Designing a nanobody against a Desulfovibrionaceae HPt domain-containing protein

A cysteine in a loop between helices marks the site considered here on an HPt domain-containing protein from Desulfovibrionaceae. The structures are computed, as is every verdict on whether a substitution strengthens, weakens or maintains binding.

Target sequence: MIFKDYADHFELDKALERFCGDKELLCEAIAIYKEEAKKHLAIIETLLQTGDLQKASLHAHTLKGESGAVGAKAAQFASDKLEKATKNNELKSSQELYKKVIEEANLAFKVLPETVEQI

Starting nanobody: EVQLVESGGGLVQPGGSLRLSCAASGFTISKRSISWVRQAPGKGLEWIGRISKSGTIKYNPSLESLVTISRDNSKNTLYLQMNSLRAEDTATYYCARGPIGYDGERFVFGDYWGQGTTVTVSS

In silico complex, binder last:
Amino acid sequence: MIFKDYADHFELDKALERFCGDKELLCEAIAIYKEEAKKHLAIIETLLQTGDLQKASLHAHTLKGESGAVGAKAAQFASDKLEKATKNNELKSSQELYKKVIEEANLAFKVLPETVEQI
Amino acid sequence: EVQLVESGGGLVQPGGSLRLSCAASGFTISKRSISWVRQAPGKGLEWIGRISKSGTIKYNPSLESLVTISRDNSKNTLYLQMNSLRAEDTATYYCARGPIGYDGERFVFGDYWGQGTTVTVSS
Repeated sequence: MIFKDYADHFELDKALERFCGDKELLCEAIAIYKEEAKKHLAIIETLLQTGDLQKASLHAHTLKGESGAVGAKAAQFASDKLEKATKNNELKSSQELYKKVIEEANLAFKVLPETVEQI
Repeated sequence: EVQLVESGGGLVQPGGSLRLSCAASGFTISKRSISWVRQAPGKGLEWIGRISKSGTIKYNPSLESLVTISRDNSKNTLYLQMNSLRAEDTATYYCARGPIGYDGERFVFGDYWGQGTTVTVSS
């Protein structure tokens, strides 16, 4: 139900193609994504608080790639903007963009399929 | 500590065969997806194939006729059998844990990679 309301935030068909049509593999990737993205988000939050934007940019880059791979298109786009802002040492913008990344990532954690049957 | 150790590389003549091994430690190989990937000198990474947790095997279509992936759970080891080897198969061969996805430019979700074993195909 929730997935239908946010379908334009995701590209699961393209994600499945990246995993050679293998639904089991995509589900494994989604499970890892939920775990890893939470770690990267926590690290980015800390790095923004201490002003280490170059390191934050590395984590945003990883979040962008992982979000894109599992079809979390809106989270990927938000992470790309955060990566660019942190790479340019734009602290204020980075703090605002981090809020968008959190929002889209939390949506992905809630909505992305957990089983082969849901794909 | 999770480790993947590739072995079995070496010099082989064109038309020859070689079996590579990937010995896993620190986890049970049948509980994770494992892939074979290679990198020719001066080239990008190329996905060869993988075995899923359920034992389903999929190959890069361009390599499917040349390679066979198998797994021996009692030895916690993955194998890559390569046949009819060509000079273009010269590469470093890696095994990697995780649901590696490839979008034509990059790999994602490989969390542990071995150091690789080098195969040289030369007359």

Numbering runs sequentially along each chain, not by an antibody scheme. All substitutions are in the nanobody, and each candidate is built from and compared with the parent sequence, the best design so far.

1. Problem: What follows from Arg50 to His in CDR2, with Gly101 to Met, Asp103 to Tyr and Phe109 to His in CDR3? Solution: The set is expected to reduce affinity. In the parent sequence, Arg50 forms a salt bridge with target Asp22, Asp103 rests against target Arg18, and Phe109 occupies a largely hydrophobic patch including target Ala29, Ile32, Tyr33 and Val70. Polar histidine may suit that patch poorly, but the candidate has no reliable pose to check.

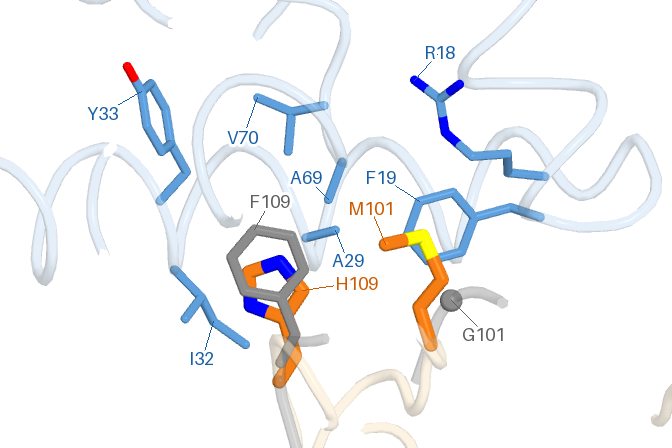
Phe109 to His and Gly101 to Met, old side chains gray and new orange, with target residues including Phe19, Ile32 and Tyr33 in blue. In every panel, a dashed line is a polar contact in that particular model; the text follows the consensus of the predictions, so the two can differ.

2. Problem: How does Val108 to Ile in CDR3 fare? Solution: Affinity is expected to fall. Valine lies against target Ala69, where extra bulk may be awkward, though isoleucine's placement is uncertain.

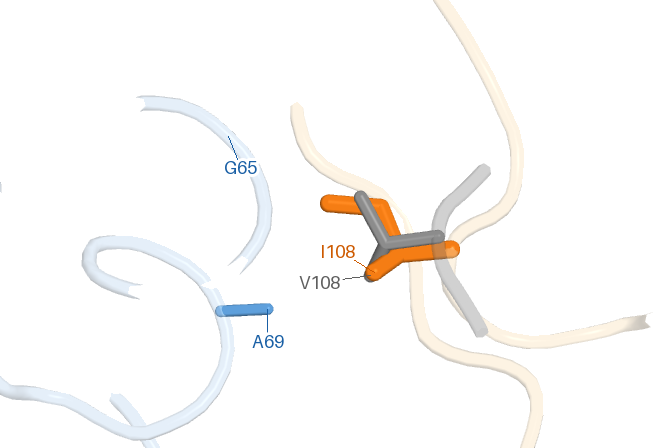
Val108 to Ile beside target Gly65 and Ala69.

3. Problem: What about Phe109 to Ile? Solution: It is expected to reduce affinity. The flat ring reaches from target Phe19 and Ile32 to Ala69 and Val70. A branched chain may fit differently, but no dependable complex emerges.

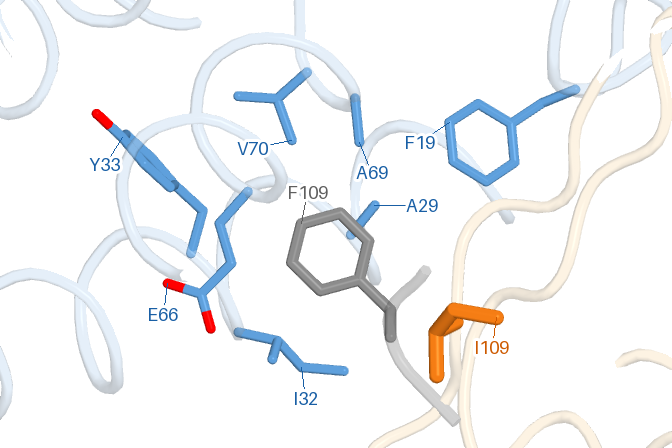
Phe109 to Ile among target Phe19, Ile32, Tyr33 and Val70.

4. Problem: Suppose CDR3 takes Gly98 to Asn, Ile100 to Met, Tyr102 to Glu and Phe109 to Tyr? Solution: Weaker binding is predicted. Gly98 and Ile100 only graze the target, while Tyr102 makes a backbone-to-backbone hydrogen bond with target Arg18. Tyr109 could bring a hydroxyl into the hydrophobic patch, but the pose is doubtful and no substitution can be singled out.

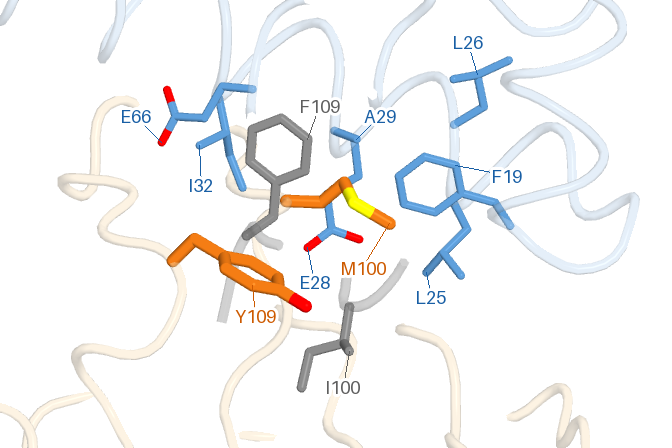
Phe109 to Tyr and Ile100 to Met, overlaid on the parent's pose near target Phe19, Leu25 and Ile32.

5. Problem: What does Gly101 to Pro do? Solution: It is expected to enhance affinity greatly, and this candidate becomes the parent sequence. Glycine scarcely reaches target Arg18 and Phe19, whereas proline nestles against both and against Ala69. Its ring probably fills a gap and stiffens CDR3. Binder Lys58 and Val108 gain contact with target Cys20 and Glu66 respectively, although Arg50 loses its salt bridge and Ser52 and Ser54 lose hydrogen bonds to target Glu24.

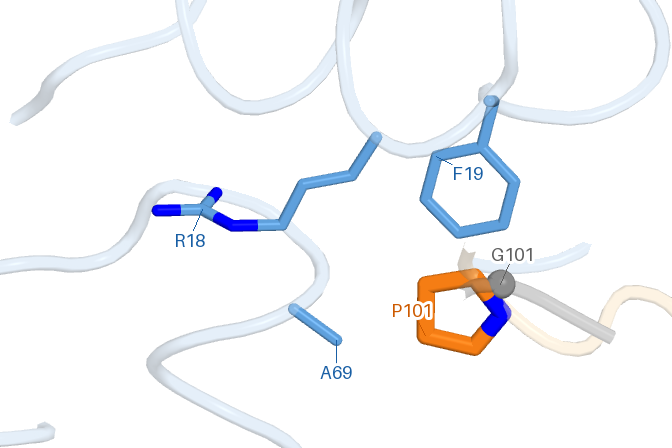
Gly101 to Pro with target Arg18, Phe19 and Ala69.

6. Problem: With Pro101 present, how does Phe109 to Ile fare? Solution: A large drop in affinity is expected. Isoleucine keeps target Ile32 and Glu66 and reaches Glu36, but gives up Ala29, Tyr33, Ala69 and Val70. Binder Lys58, Asp103 and Val108 also lose contacts, suggesting a wider shift that the restored Arg50 salt bridge does not offset.

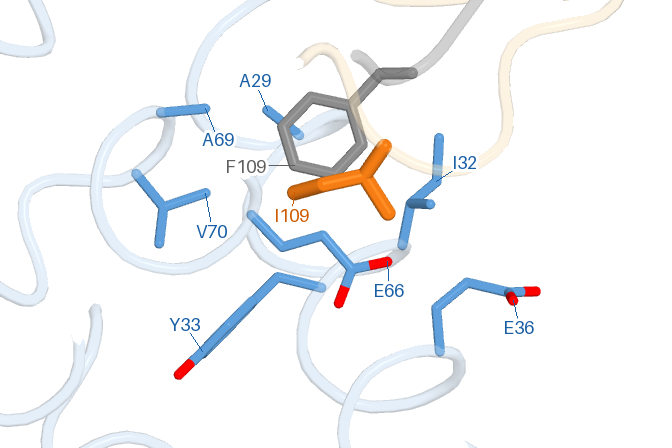
Phe109 to Ile amid target Ile32, Tyr33, Glu36 and Glu66.

7. Problem: What is the effect of Ile100 to Leu? Solution: The swap is expected to reduce affinity. Isoleucine merely brushes target Phe19 and leucine makes no lasting contact, so the interface offers little explanation.

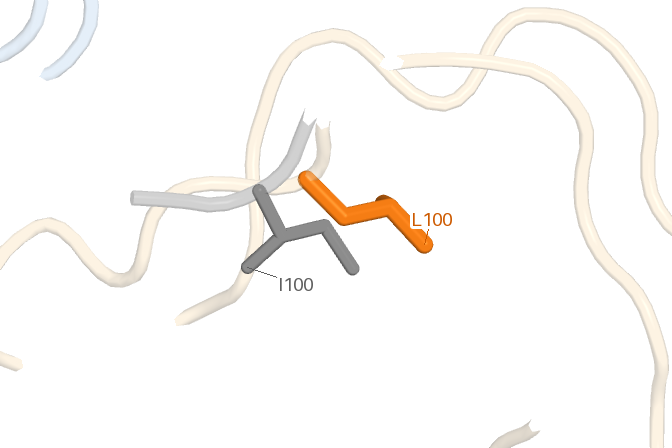
Ile100 to Leu, with no target residue near enough to draw.

8. Problem: And Ser52 to Asp in CDR2? Solution: Predicted affinity is essentially unchanged, and serine stays. Serine hardly meets target Asp22. Aspartate puts a like charge nearby, perhaps tolerated because water screens the repulsion.

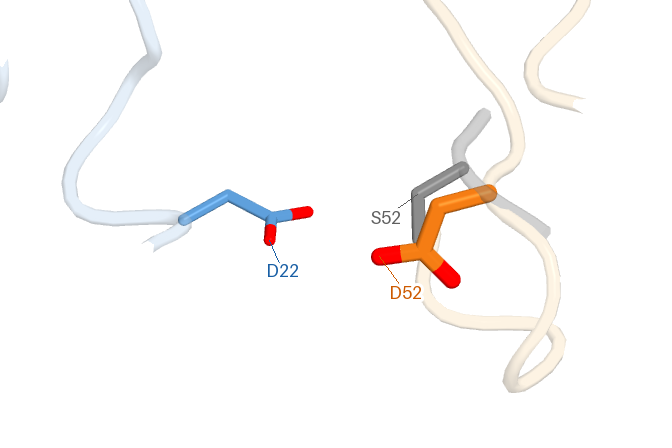
Ser52 to Asp near target Asp22.

9. Problem: What if Ser33 to Asp in CDR1 joins Arg50 to Phe, Ser52 to Asp and Tyr102 to Gln? Solution: Together they are expected to reduce affinity sharply. Ser33 lies near target Glu28, and Arg50 hydrogen-bonds to the backbone of target Phe19. No trustworthy pose results, but adding acids and removing a positive charge plausibly repels this acidic surface.

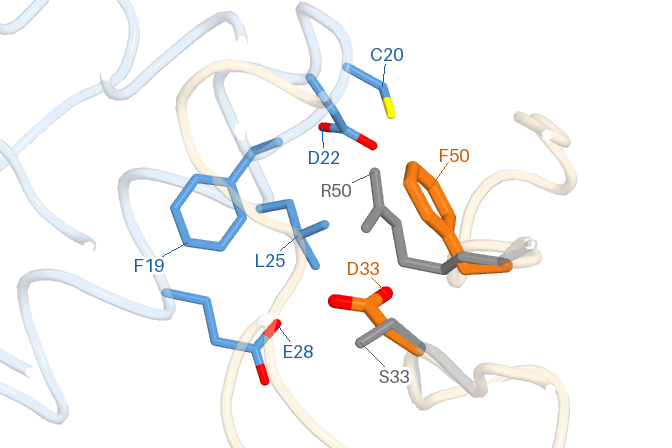
Arg50 to Phe and Ser33 to Asp, overlaid on the parent's pose by target Phe19, Asp22 and Glu28.

10. Problem: What comes of Arg50 to Trp, Lys53 to Val and Lys58 to Tyr in CDR2, plus Tyr102 to Pro? Solution: They are expected to enhance affinity, and all four enter the parent sequence. Trp50 trades arginine's hydrogen bond for packing across target Phe19, Cys20 and Leu25. Tyr58 keeps lysine's contact with target Cys20, adds Leu25 and hydrogen-bonds to Asp22. Pro102 leans on target Arg18 in place of the backbone bond, while position 53 remains peripheral. Aromatic cover around the cysteine may explain the gain, though no substitution is isolated.

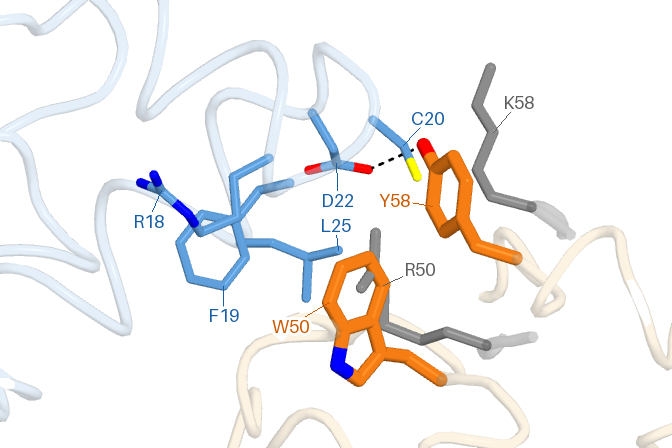
Arg50 to Trp and Lys58 to Tyr around target Phe19, Cys20, Asp22 and Leu25.

11. Problem: How do Arg32 to Phe, Tyr58 to Ile, Pro99 to Phe and Asp103 to Trp fare? Solution: Much lower affinity is expected. The set removes salt bridges from binder Arg32 to target Glu28 and from binder Asp103 to target Arg18, along with Tyr58's hydrogen bond. Phenylalanine may also crowd Pro99's seat against target Phe19 and Ala29, though the new arrangement is uncertain.

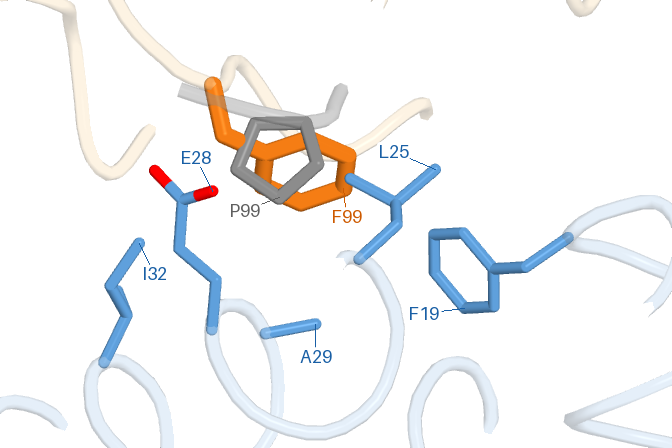
Pro99 to Phe with target Phe19, Leu25, Glu28 and Ala29.

12. Problem: What about Ser33 to Tyr, Tyr58 to Lys, Pro101 to Gln and Val108 to Arg? Solution: This combination is expected to reduce affinity substantially. Ser33 hydrogen-bonds to target Glu28, while Pro101 and Val108 hug the target helix bearing Gly65, Glu66 and Ala69. Longer side chains may not fit, and Tyr58's ring is gone, but the candidate cannot be placed reliably.

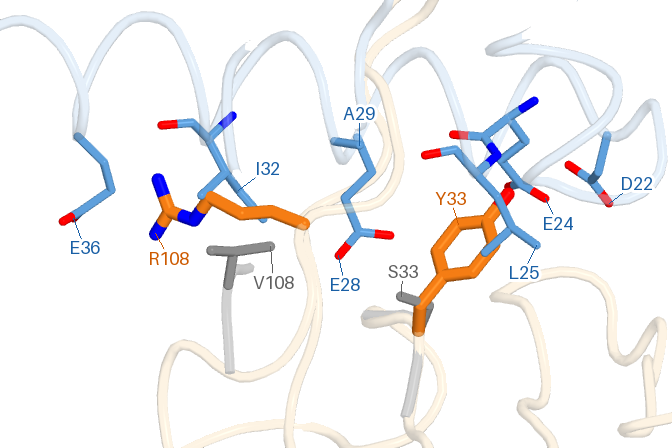
Val108 to Arg and Ser33 to Tyr, overlaid on the parent's pose with target Leu25, Glu28 and Ile32.

13. Problem: What results from Ser52 to Trp, Thr56 to Tyr, Pro99 to Arg and Arg106 to His? Solution: Predicted affinity falls steeply. Thr56 and Arg106 sit at the fringe, but Ser52 meets target Leu25 and Pro99 meets target Phe19, Glu28 and Ala29. Crowding at these closer positions is plausible, with no credible pose to confirm it.

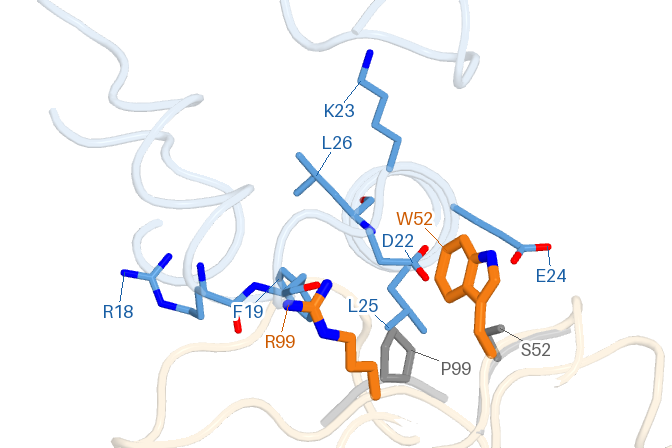
Pro99 to Arg and Ser52 to Trp, overlaid on the parent's pose near target Phe19, Glu24 and Leu25.

14. Problem: Suppose the substitutions are Ser52 to Thr, Val53 to Lys, Tyr58 to Asp and Arg106 to Gly? Solution: They are expected to reduce affinity greatly. Thr52 and Lys53 gain hydrogen bonds to target Glu24, and Gly106 forfeits only a glancing contact. Asp58, however, replaces tyrosine's packing and hydrogen bond with a negative charge beside target Asp22, which is the likeliest cost.

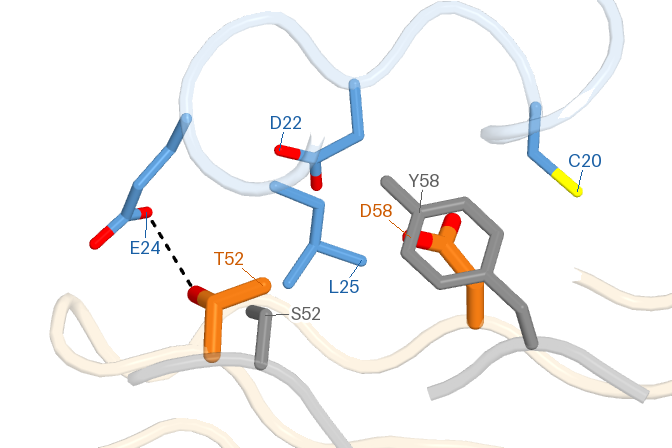
Tyr58 to Asp and Ser52 to Thr by target Cys20, Asp22, Glu24 and Leu25.

15. Problem: What does Phe109 to Val do? Solution: It is expected to leave affinity about level, and phenylalanine is retained. Valine keeps only target Ala29 and Ile32 from the ring's contacts, while binder Pro99 gains target Leu25. The contacts do not explain why valine is tolerated when isoleucine is not, though the parent sequence now differs and may depend less on this position.

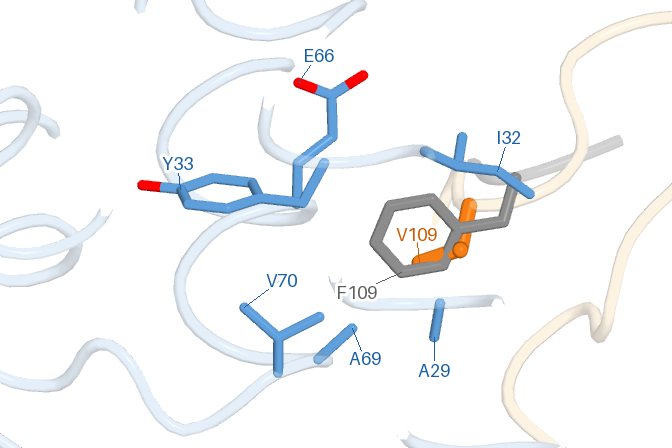
Phe109 to Val among target Ala29, Ile32, Tyr33 and Val70.

16. Problem: How does Ser52 to Tyr fare? Solution: A major loss of affinity is expected. Tyrosine keeps target Leu25 and adds packing and a hydrogen bond at Glu24. Yet binder Ser54 loses its hydrogen bonds to target Glu24, and Ser33 its backbone bond to target Glu28, suggesting that the ring pushes its neighbours away.

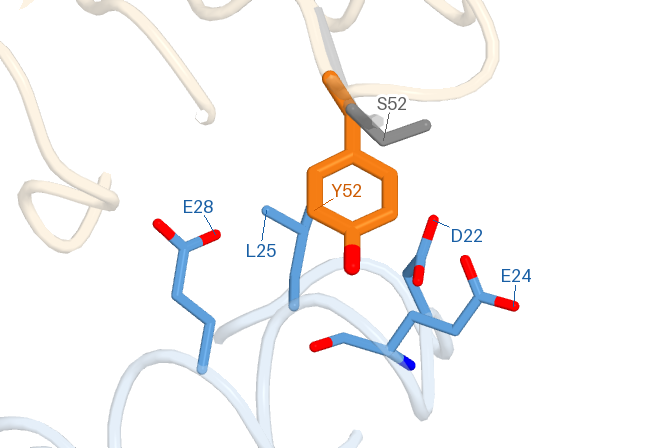
Ser52 to Tyr with target Asp22, Glu24, Leu25 and Glu28.

The best design is candidate 10, predicted to bind far more strongly than the start. It carries Arg50 to Trp, Lys53 to Val, Lys58 to Tyr, Gly101 to Pro and Tyr102 to Pro.

Final sequence: EVQLVESGGGLVQPGGSLRLSCAASGFTISKRSISWVRQAPGKGLEWIGWISVSGTIYYNPSLESLVTISRDNSKNTLYLQMNSLRAEDTATYYCARGPIPPDGERFVFGDYWGQGTTVTVSS

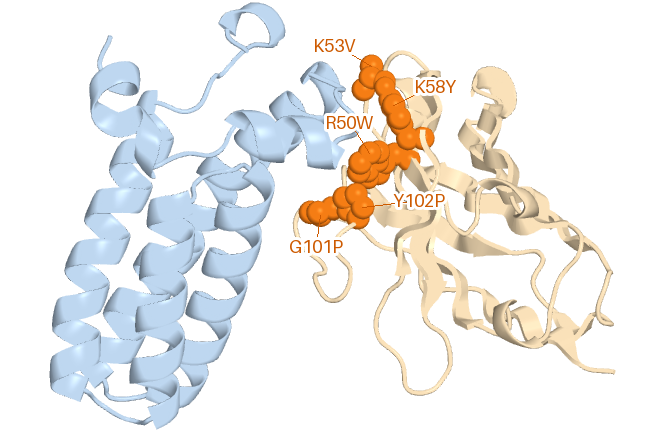
The whole final complex, target pale blue and nanobody pale orange, with substituted side chains as orange spheres.

The predictions most clearly favor proline at binder position 101, against target Ala69. They also favor, as a group, aromatic Trp50 and Tyr58 over target Cys20 and Leu25, with Pro102 beside target Arg18. The preferred design keeps compact Pro99 and Val108, salt bridges from Arg32 and Asp103, and hydrogen bonds from Ser33 and Ser54 to the target's glutamates. Binder position 109 suits phenylalanine, with valine tolerated in the final background. The predictions argue against isoleucine at 108 or 109, leucine at 100 and large rings at 52, and, less certainly, against bulk at 99 or acids at 33 and 58.